# Designing a minibinder against ribosomal protein bS6

The target is bS6, a protein of the small ribosomal subunit, here from Chloroflexota. Its binding site consists mostly of beta strands and neighbouring loops, where hydrophobic side chains lie among charged ones.

Target sequence: MREYELVFMIRPEVTDDELPGVVDRVKQIVADCGGTIARLTSWGRRKLAYPIANALEATYMLAHLQLEPSTALKLEANLRLADDVLRHLLVRSEGWGQVTAIPSSGEESKESSHGQSE

Starting binder, 80 residues long: GLSNLEIIKLVIEEAGVDMFRMSEDEDEVPIFIEDGELIVRGKNVTHKETKDSVLIDVNGKKFRITFDPEERVLVRKRLN

At the start, a binder loop containing Val17, Met19 and Phe20 covers target residues including Val7, Trp43, Leu89 and Val91. The binder's sixth strand forms backbone hydrogen bonds with target Arg92 and Glu94.

All structures and binding effects below are computed estimates that only experiments could confirm. Each round makes one or more substitutions in the reference, meaning the best binder so far, and compares the variant with it.

## Round 1: K77N

K77N, in the sixth strand, is predicted to bind worse. Lys77 lies against target Glu94, whereas Asn77 hydrogen bonds to it. A long, positive side chain may suit this acidic neighbour better, although binder Glu24 also loses contact with target Trp96. Lys77 stays.

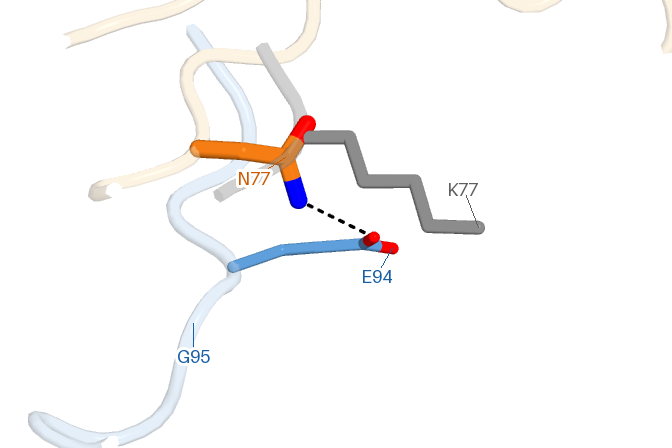
K77N, with the old side chain gray, the new one orange, and target Glu94 and Gly95 blue. Throughout, dashed lines are the polar contacts of just the one model drawn; the text goes by what most predictions agree on, which may be fewer bonds.

## Round 2: R78K

R78K leaves predicted binding about the same. Both residues form a backbone hydrogen bond with target Glu94, an interaction that needs no particular side chain. Lysine adds contact with target Trp96 without evident benefit, and the reference keeps Arg78.

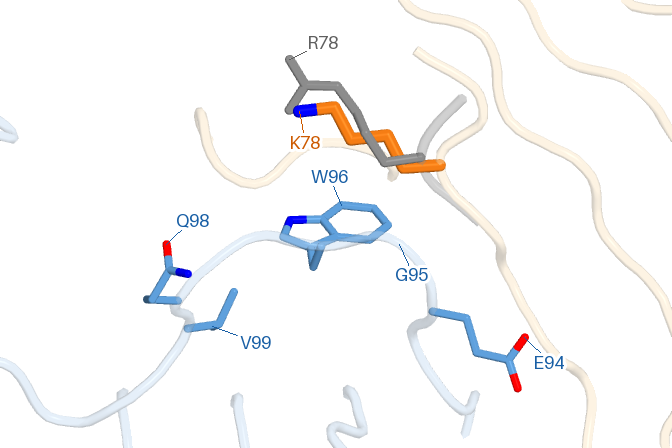
R78K beside target Glu94, Gly95 and Trp96.

## Round 3: F20M

With F20M, the design is predicted to bind better. Phe20 reaches from its loop to target Leu89 and Val91, while Met20 touches only Val91. Neighbouring binder Met19 trades contact with target Arg46 for Val7. Flexible methionine may let the loop settle more comfortably, though the contacts do not clearly explain the gain. This variant becomes the reference.

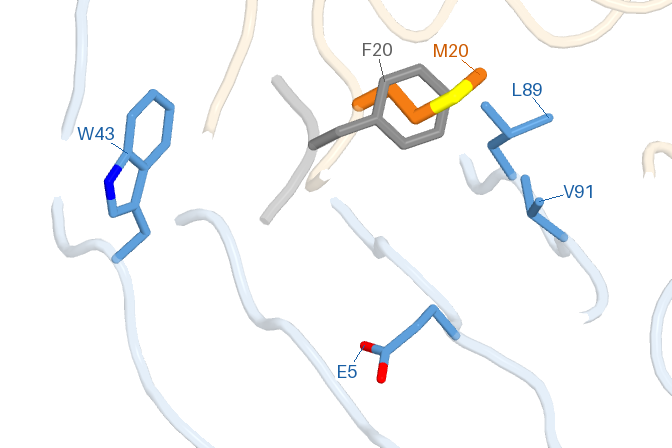
F20M with target Trp43, Leu89 and Val91.

## Round 4: M19K and R76E

The pair M19K and R76E is predicted to bind far worse, and the binder adopts a different pose. Met19 nestles among target Val7, Trp43, Tyr60 and Leu62, but Lys19 finds no lasting partner. Arg76 hydrogen bonds with target Arg92, Ser93 and Glu94, whereas Glu76 only touches target Val99. Either a charge in the hydrophobic patch or the charge reversal on the strand could be responsible. Neither is kept.

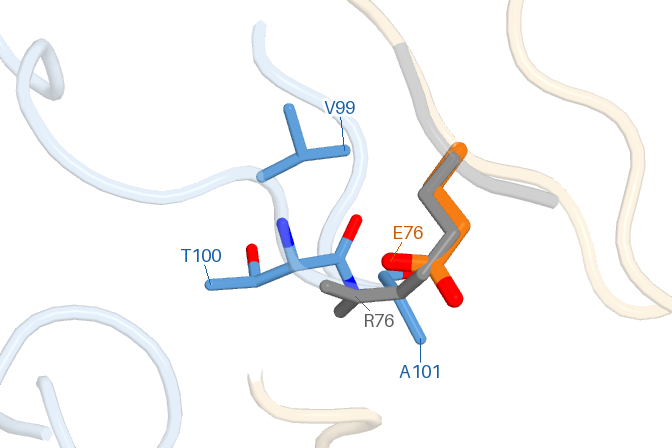
R76E near target Val99, Thr100 and Ala101, with the old binder laid onto the new pose.

## Round 5: L79I

Predicted binding is essentially unchanged by L79I. Neither residue keeps in contact with the target from this terminal loop, so the difference in branching probably goes unfelt. Leu79 remains.

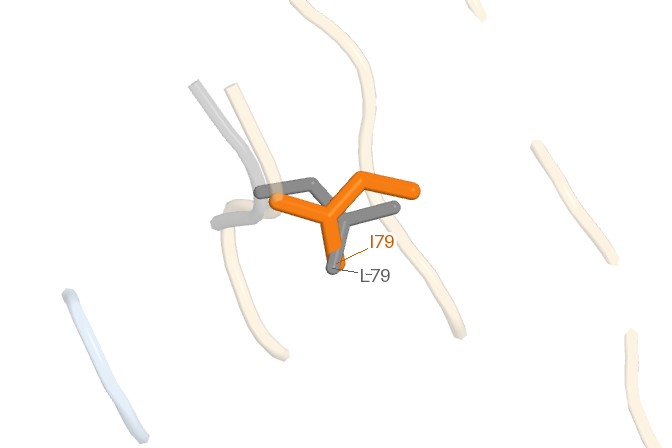
L79I, with no target residue close enough to draw.

## Round 6: L74E

L74E is predicted to bind far worse. Leu74 rests on target Val91 while its backbone hydrogen bonds to target Arg92. The glutamate variant cannot be placed reliably on the target and is dropped. A plausible cause is the cost of burying a carboxylate against valine just where the strands pair.

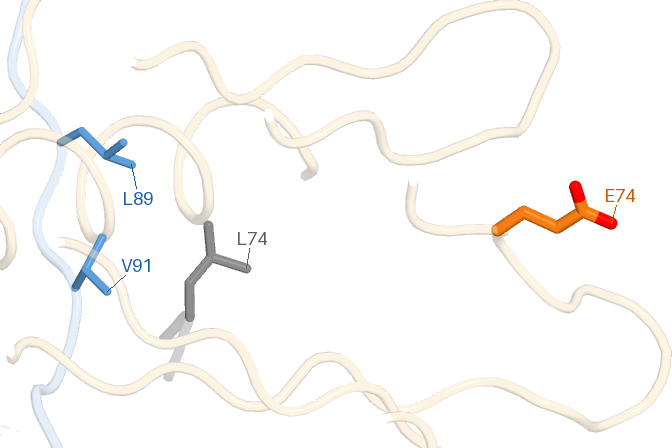
L74E laid onto the earlier pose, beside target Leu89 and Val91.

## Round 7: D68Q

The fifth-strand substitution D68Q makes predicted binding far worse. Asp68 forms a salt bridge with target Arg92, which neutral glutamine cannot reproduce. The binder shifts, Gln68 meets target Gly95 instead, and binder Val17 loses target Arg87 and His88. The charge pair seems to help hold the binder in register, and Asp68 stays.

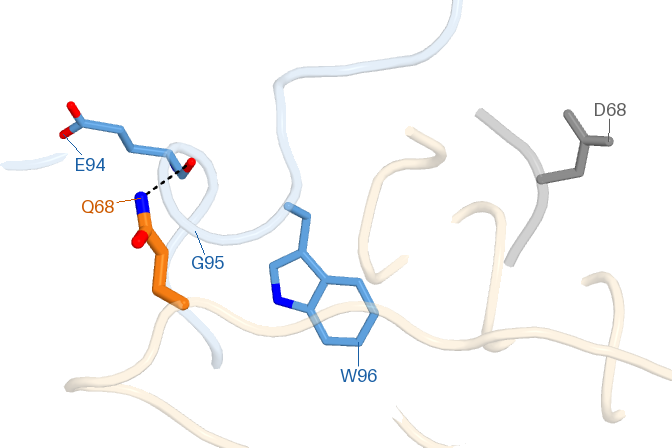
D68Q near target Glu94, Gly95 and Trp96, with the old binder laid onto the new pose.

## Round 8: M19Q

A binder carrying M19Q is predicted to bind far worse. Of methionine's target partners, Val7, Trp43, Tyr60 and Leu62, glutamine retains only Tyr60. The two side chains are similar in length, which suggests that this patch needs hydrophobic character. New contacts elsewhere do not compensate, so Met19 is retained.

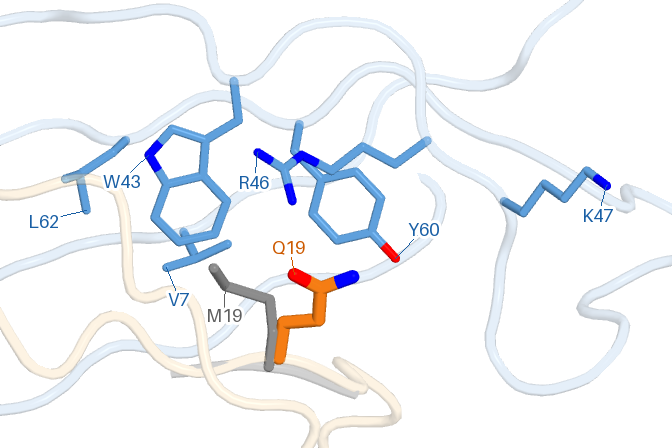
M19Q among target Val7, Trp43, Tyr60 and Leu62.

## Round 9: R21V

R21V is predicted to bind about as well as the reference. In the binder loop, Arg21 hydrogen bonds to target Thr41 but sits near the like charge of target Arg39. Valine gives up both the bond and the charge, keeps contact with target Leu62, and adds target Glu5 and Trp43. Gains and losses may cancel, and the substitution is not adopted.

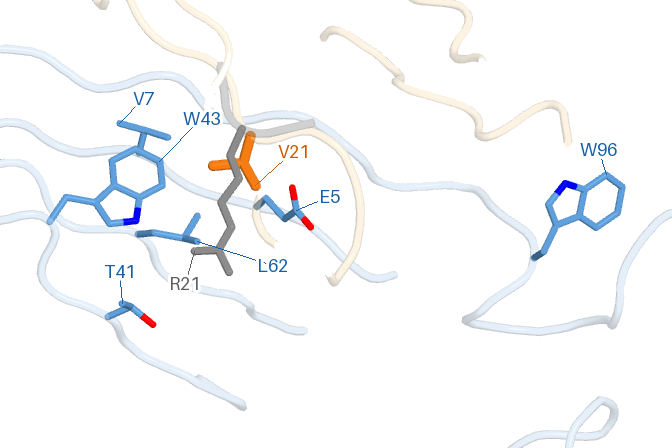
R21V with target Glu5, Thr41, Trp43 and Leu62.

## Round 10: R21N and E71Q

Together, R21N and E71Q give a design predicted to bind better. Asn21 touches the same target residues as valine did and also hydrogen bonds to target Glu5. Binder Glu26 gains contacts with target Thr41 and Leu62.

In another loop, Glu71 forms salt bridges with target Arg2 and Arg92 and a hydrogen bond with target Tyr4. Gln71 exchanges these for a hydrogen bond to Arg92, still touching target Pro69. This round alone cannot apportion the credit. Both substitutions enter the reference.

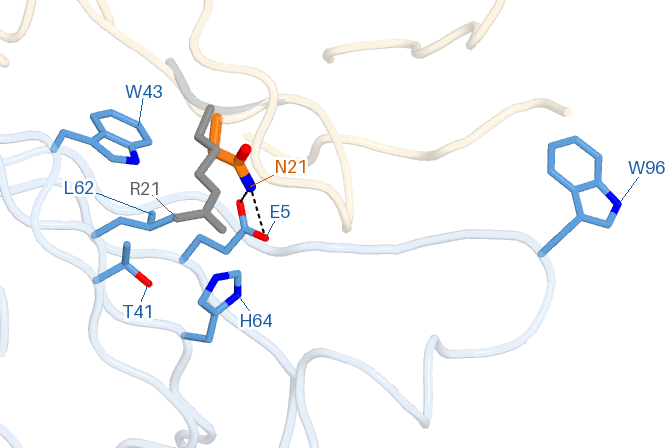
R21N with target Glu5, Thr41, Trp43 and Leu62.

## Round 11: D68W and Q71V

Predicted binding is far worse with D68W and Q71V, and no dependable pose emerges. Asp68 and Gln71 both make polar contacts with target Arg92, which neither hydrophobic side chain can replace. Losing them probably matters, as may the bulk of tryptophan, but the effects cannot be separated. The pair is discarded.

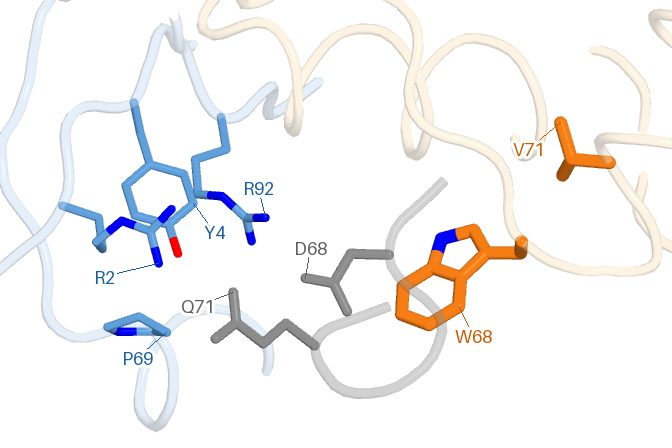
D68W and Q71V laid onto the earlier pose, near target Arg2, Tyr4, Pro69 and Arg92.

## Round 12: E24Y and E26K

The loop substitutions E24Y and E26K yield a variant predicted to bind far worse. Glu24 only grazes the target, but Glu26 forms a salt bridge with target Arg39 and hydrogen bonds with target Thr41 and His64. Neither replacement holds a contact, and the binder shifts. Repulsion between Lys26 and target Arg39 is a reasonable but unproven suspect. Both glutamates stay.

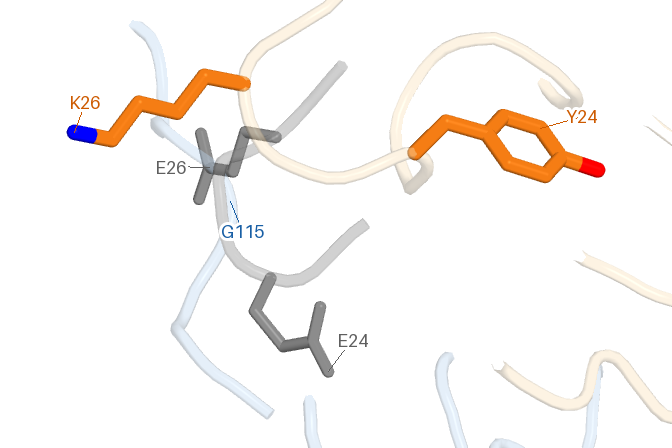
E24Y and E26K with target Gly115, the old binder laid onto the new pose.

## Round 13: E28D and F32V

E28D with F32V is predicted to bind worse. The shorter Asp28 preserves the salt bridge to target Arg46 but loses the hydrogen bond to target Trp43. In the first strand, Val32 scarcely reaches target Ala49, against which Phe32 rests. Reduced reach at either position could explain the loss, and the reference stands.

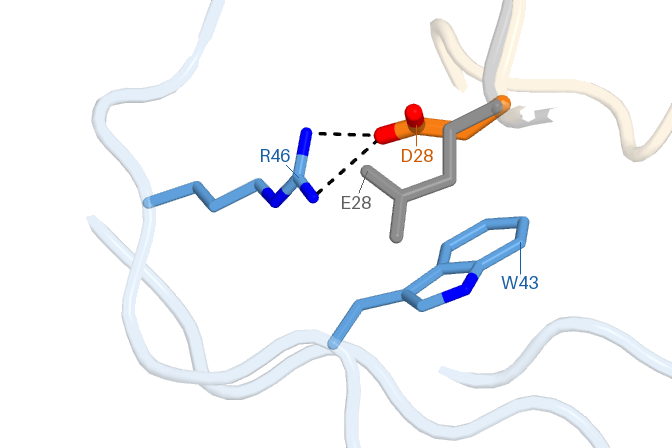
E28D beside target Trp43 and Arg46.

## Round 14: E24Q and I33K

Combining E24Q and I33K makes predicted binding far worse. Both original residues merely brush the target. In a shifted pose, Gln24 has no regular partner, Lys33 meets target Glu5 and His64, and binder Val17 leaves target Val7, Met9 and Arg87. The new contacts apparently fail to repay those lost, and neither substitution is kept.

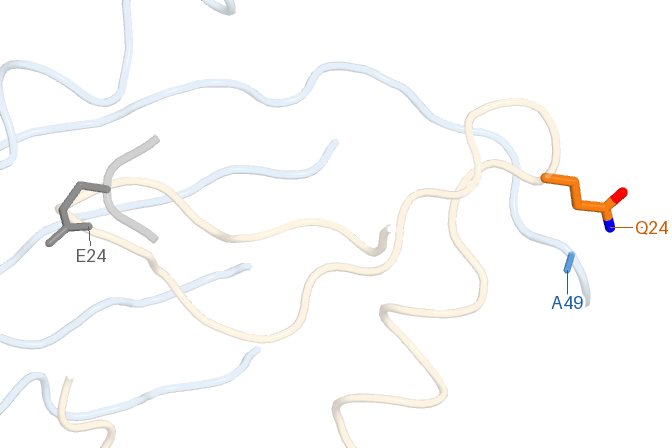
E24Q near target Ala49, with the old binder laid onto the new pose.

## Round 15: Q71E

The reversion Q71E has no appreciable effect on predicted binding, although it restores the salt bridges to target Arg2 and Arg92 and the hydrogen bond to target Tyr4. Since either residue serves here, the gain in round 10 probably comes mainly from Asn21. The reference keeps Gln71.

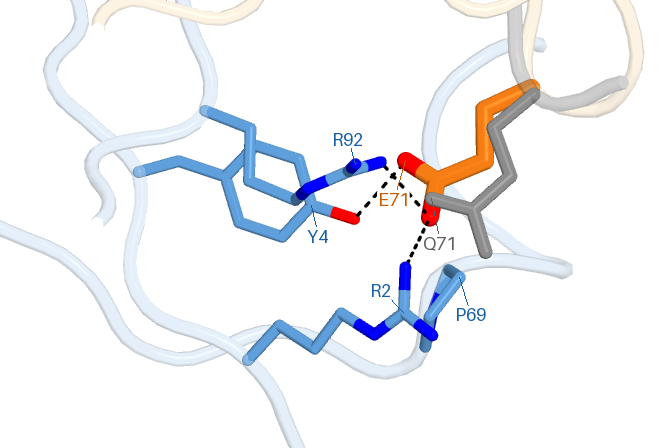
Q71E with target Arg2, Tyr4, Pro69 and Arg92.

## Round 16: G16A

With G16A, the design is predicted to bind much as before. Gly16 lies in a loop at the edge of contact with target Met9, Ile52 and Arg87, and alanine settles against Arg87. The added methyl group seems to fit without contributing much, so Gly16 stays.

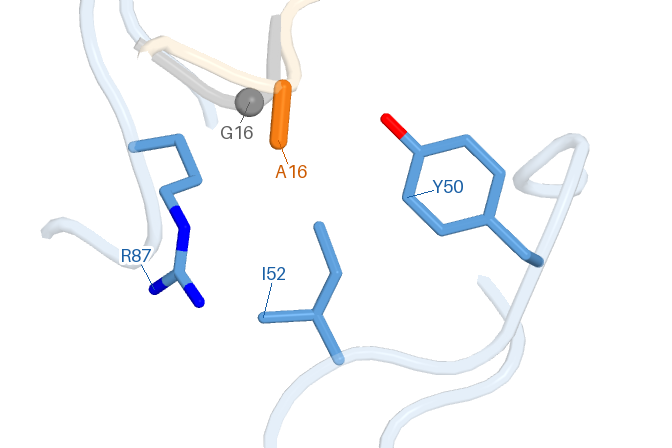
G16A near target Tyr50, Ile52 and Arg87.

## Round 17: A15F and D18E

The variant with A15F and D18E is predicted to bind far worse. Ala15, in the first helix, touches target Leu89, and Phe15 extends to target Arg87 and His88 as well. Asp18 hydrogen bonds to target Tyr60 and the backbone of target Ala49, while Glu18 makes neither bond. The pose shifts and binder Val17 loses contacts. Either larger side chain might displace the loop, and both are rejected.

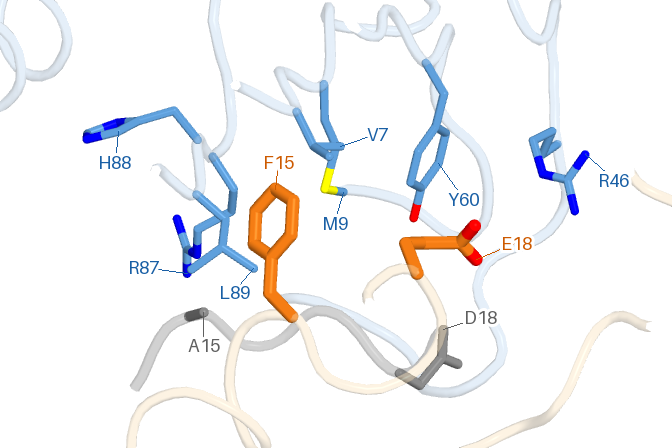
A15F and D18E near target Tyr60, Arg87, His88 and Leu89, with the old binder laid onto the new pose.

## Round 18: F32H

Predicted binding holds steady with F32H. Histidine maintains phenylalanine's contact with target Ala49 and adds target Tyr50, suggesting that either flat ring suits this target loop. Phe32 remains in the reference.

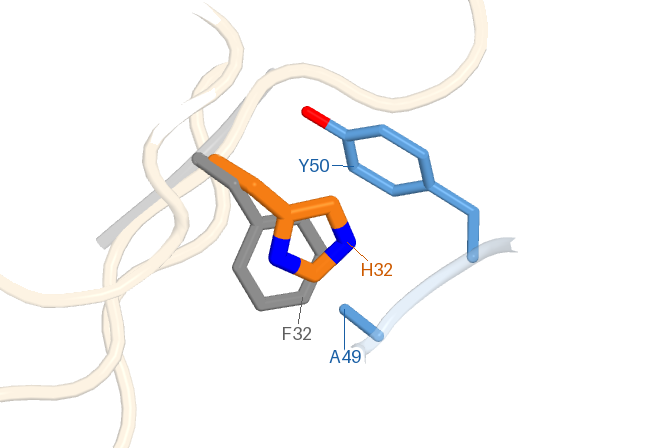
F32H beside target Ala49 and Tyr50.

## Round 19: P30R

P30R, in the first strand, is predicted to bind better. Pro30 has no persistent target partner, whereas Arg30 hydrogen bonds to target Tyr60 and the backbone of target Lys47. Its long side chain appears to reach acceptors that proline cannot use, outweighing the hydrogen bonds that binder Glu26 and Glu28 lose to target His64 and Trp43, respectively. The substitution is kept.

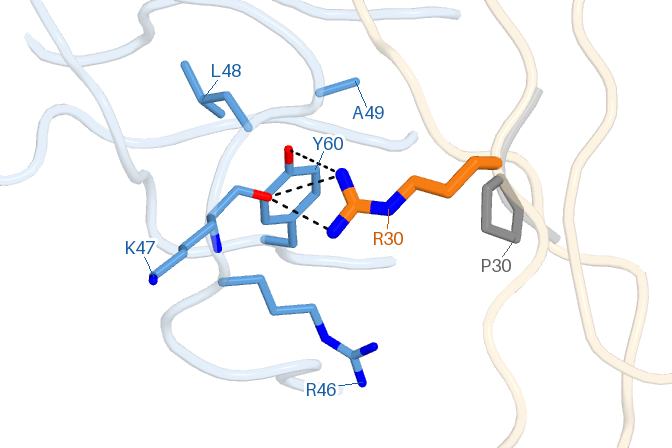
P30R with target Lys47, Ala49 and Tyr60.

## The resulting design

The best design carries F20M, R21N, P30R and E71Q. It is predicted to bind far better than the starting binder, and its interface is modelled with confidence.

Final sequence: GLSNLEIIKLVIEEAGVDMMNMSEDEDEVRIFIEDGELIVRGKNVTHKETKDSVLIDVNGKKFRITFDPEQRVLVRKRLN

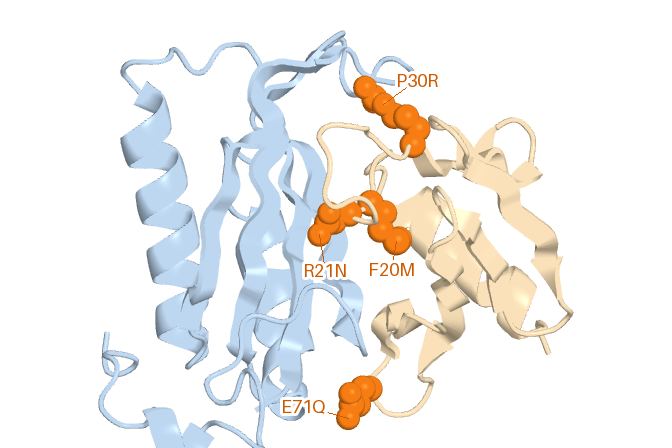
The final complex, with the target pale blue, the binder pale orange and the substituted side chains as orange spheres.

## What bS6 wants from a binder

The predictions favor a hydrophobic loop over the target's sheet, with binder Val17 against target Val7, Met9 and Leu89, and binder Met19 against target Trp43 and Tyr60. At binder position 20, methionine is preferred to phenylalanine. They also favor a binder strand whose Leu74, Arg76 and Arg78 pair with the backbone of target Arg92 and Glu94, supported by acidic binder Asp68 facing Arg92 and binder Lys77 beside Glu94.

Around these regions, the favored side chains are polar and suitably long: binder Asn21 for target Glu5, and binder Asp18 and Arg30 for target Tyr60 and the nearby backbone. Binder position 71 accepts glutamine or glutamate, and position 32 phenylalanine or histidine.

The clearest changes to avoid are a polar residue at binder position 19, an acid at 74 and loss of the acid at 68. Charge reversals at 26 and 76, extra bulk at 15 and 18, and lysine at 33 are also suspect, though they appear only in paired substitutions. Added contacts alone do not ensure better predicted binding, and every variant that moves the binder from its pose fares far worse.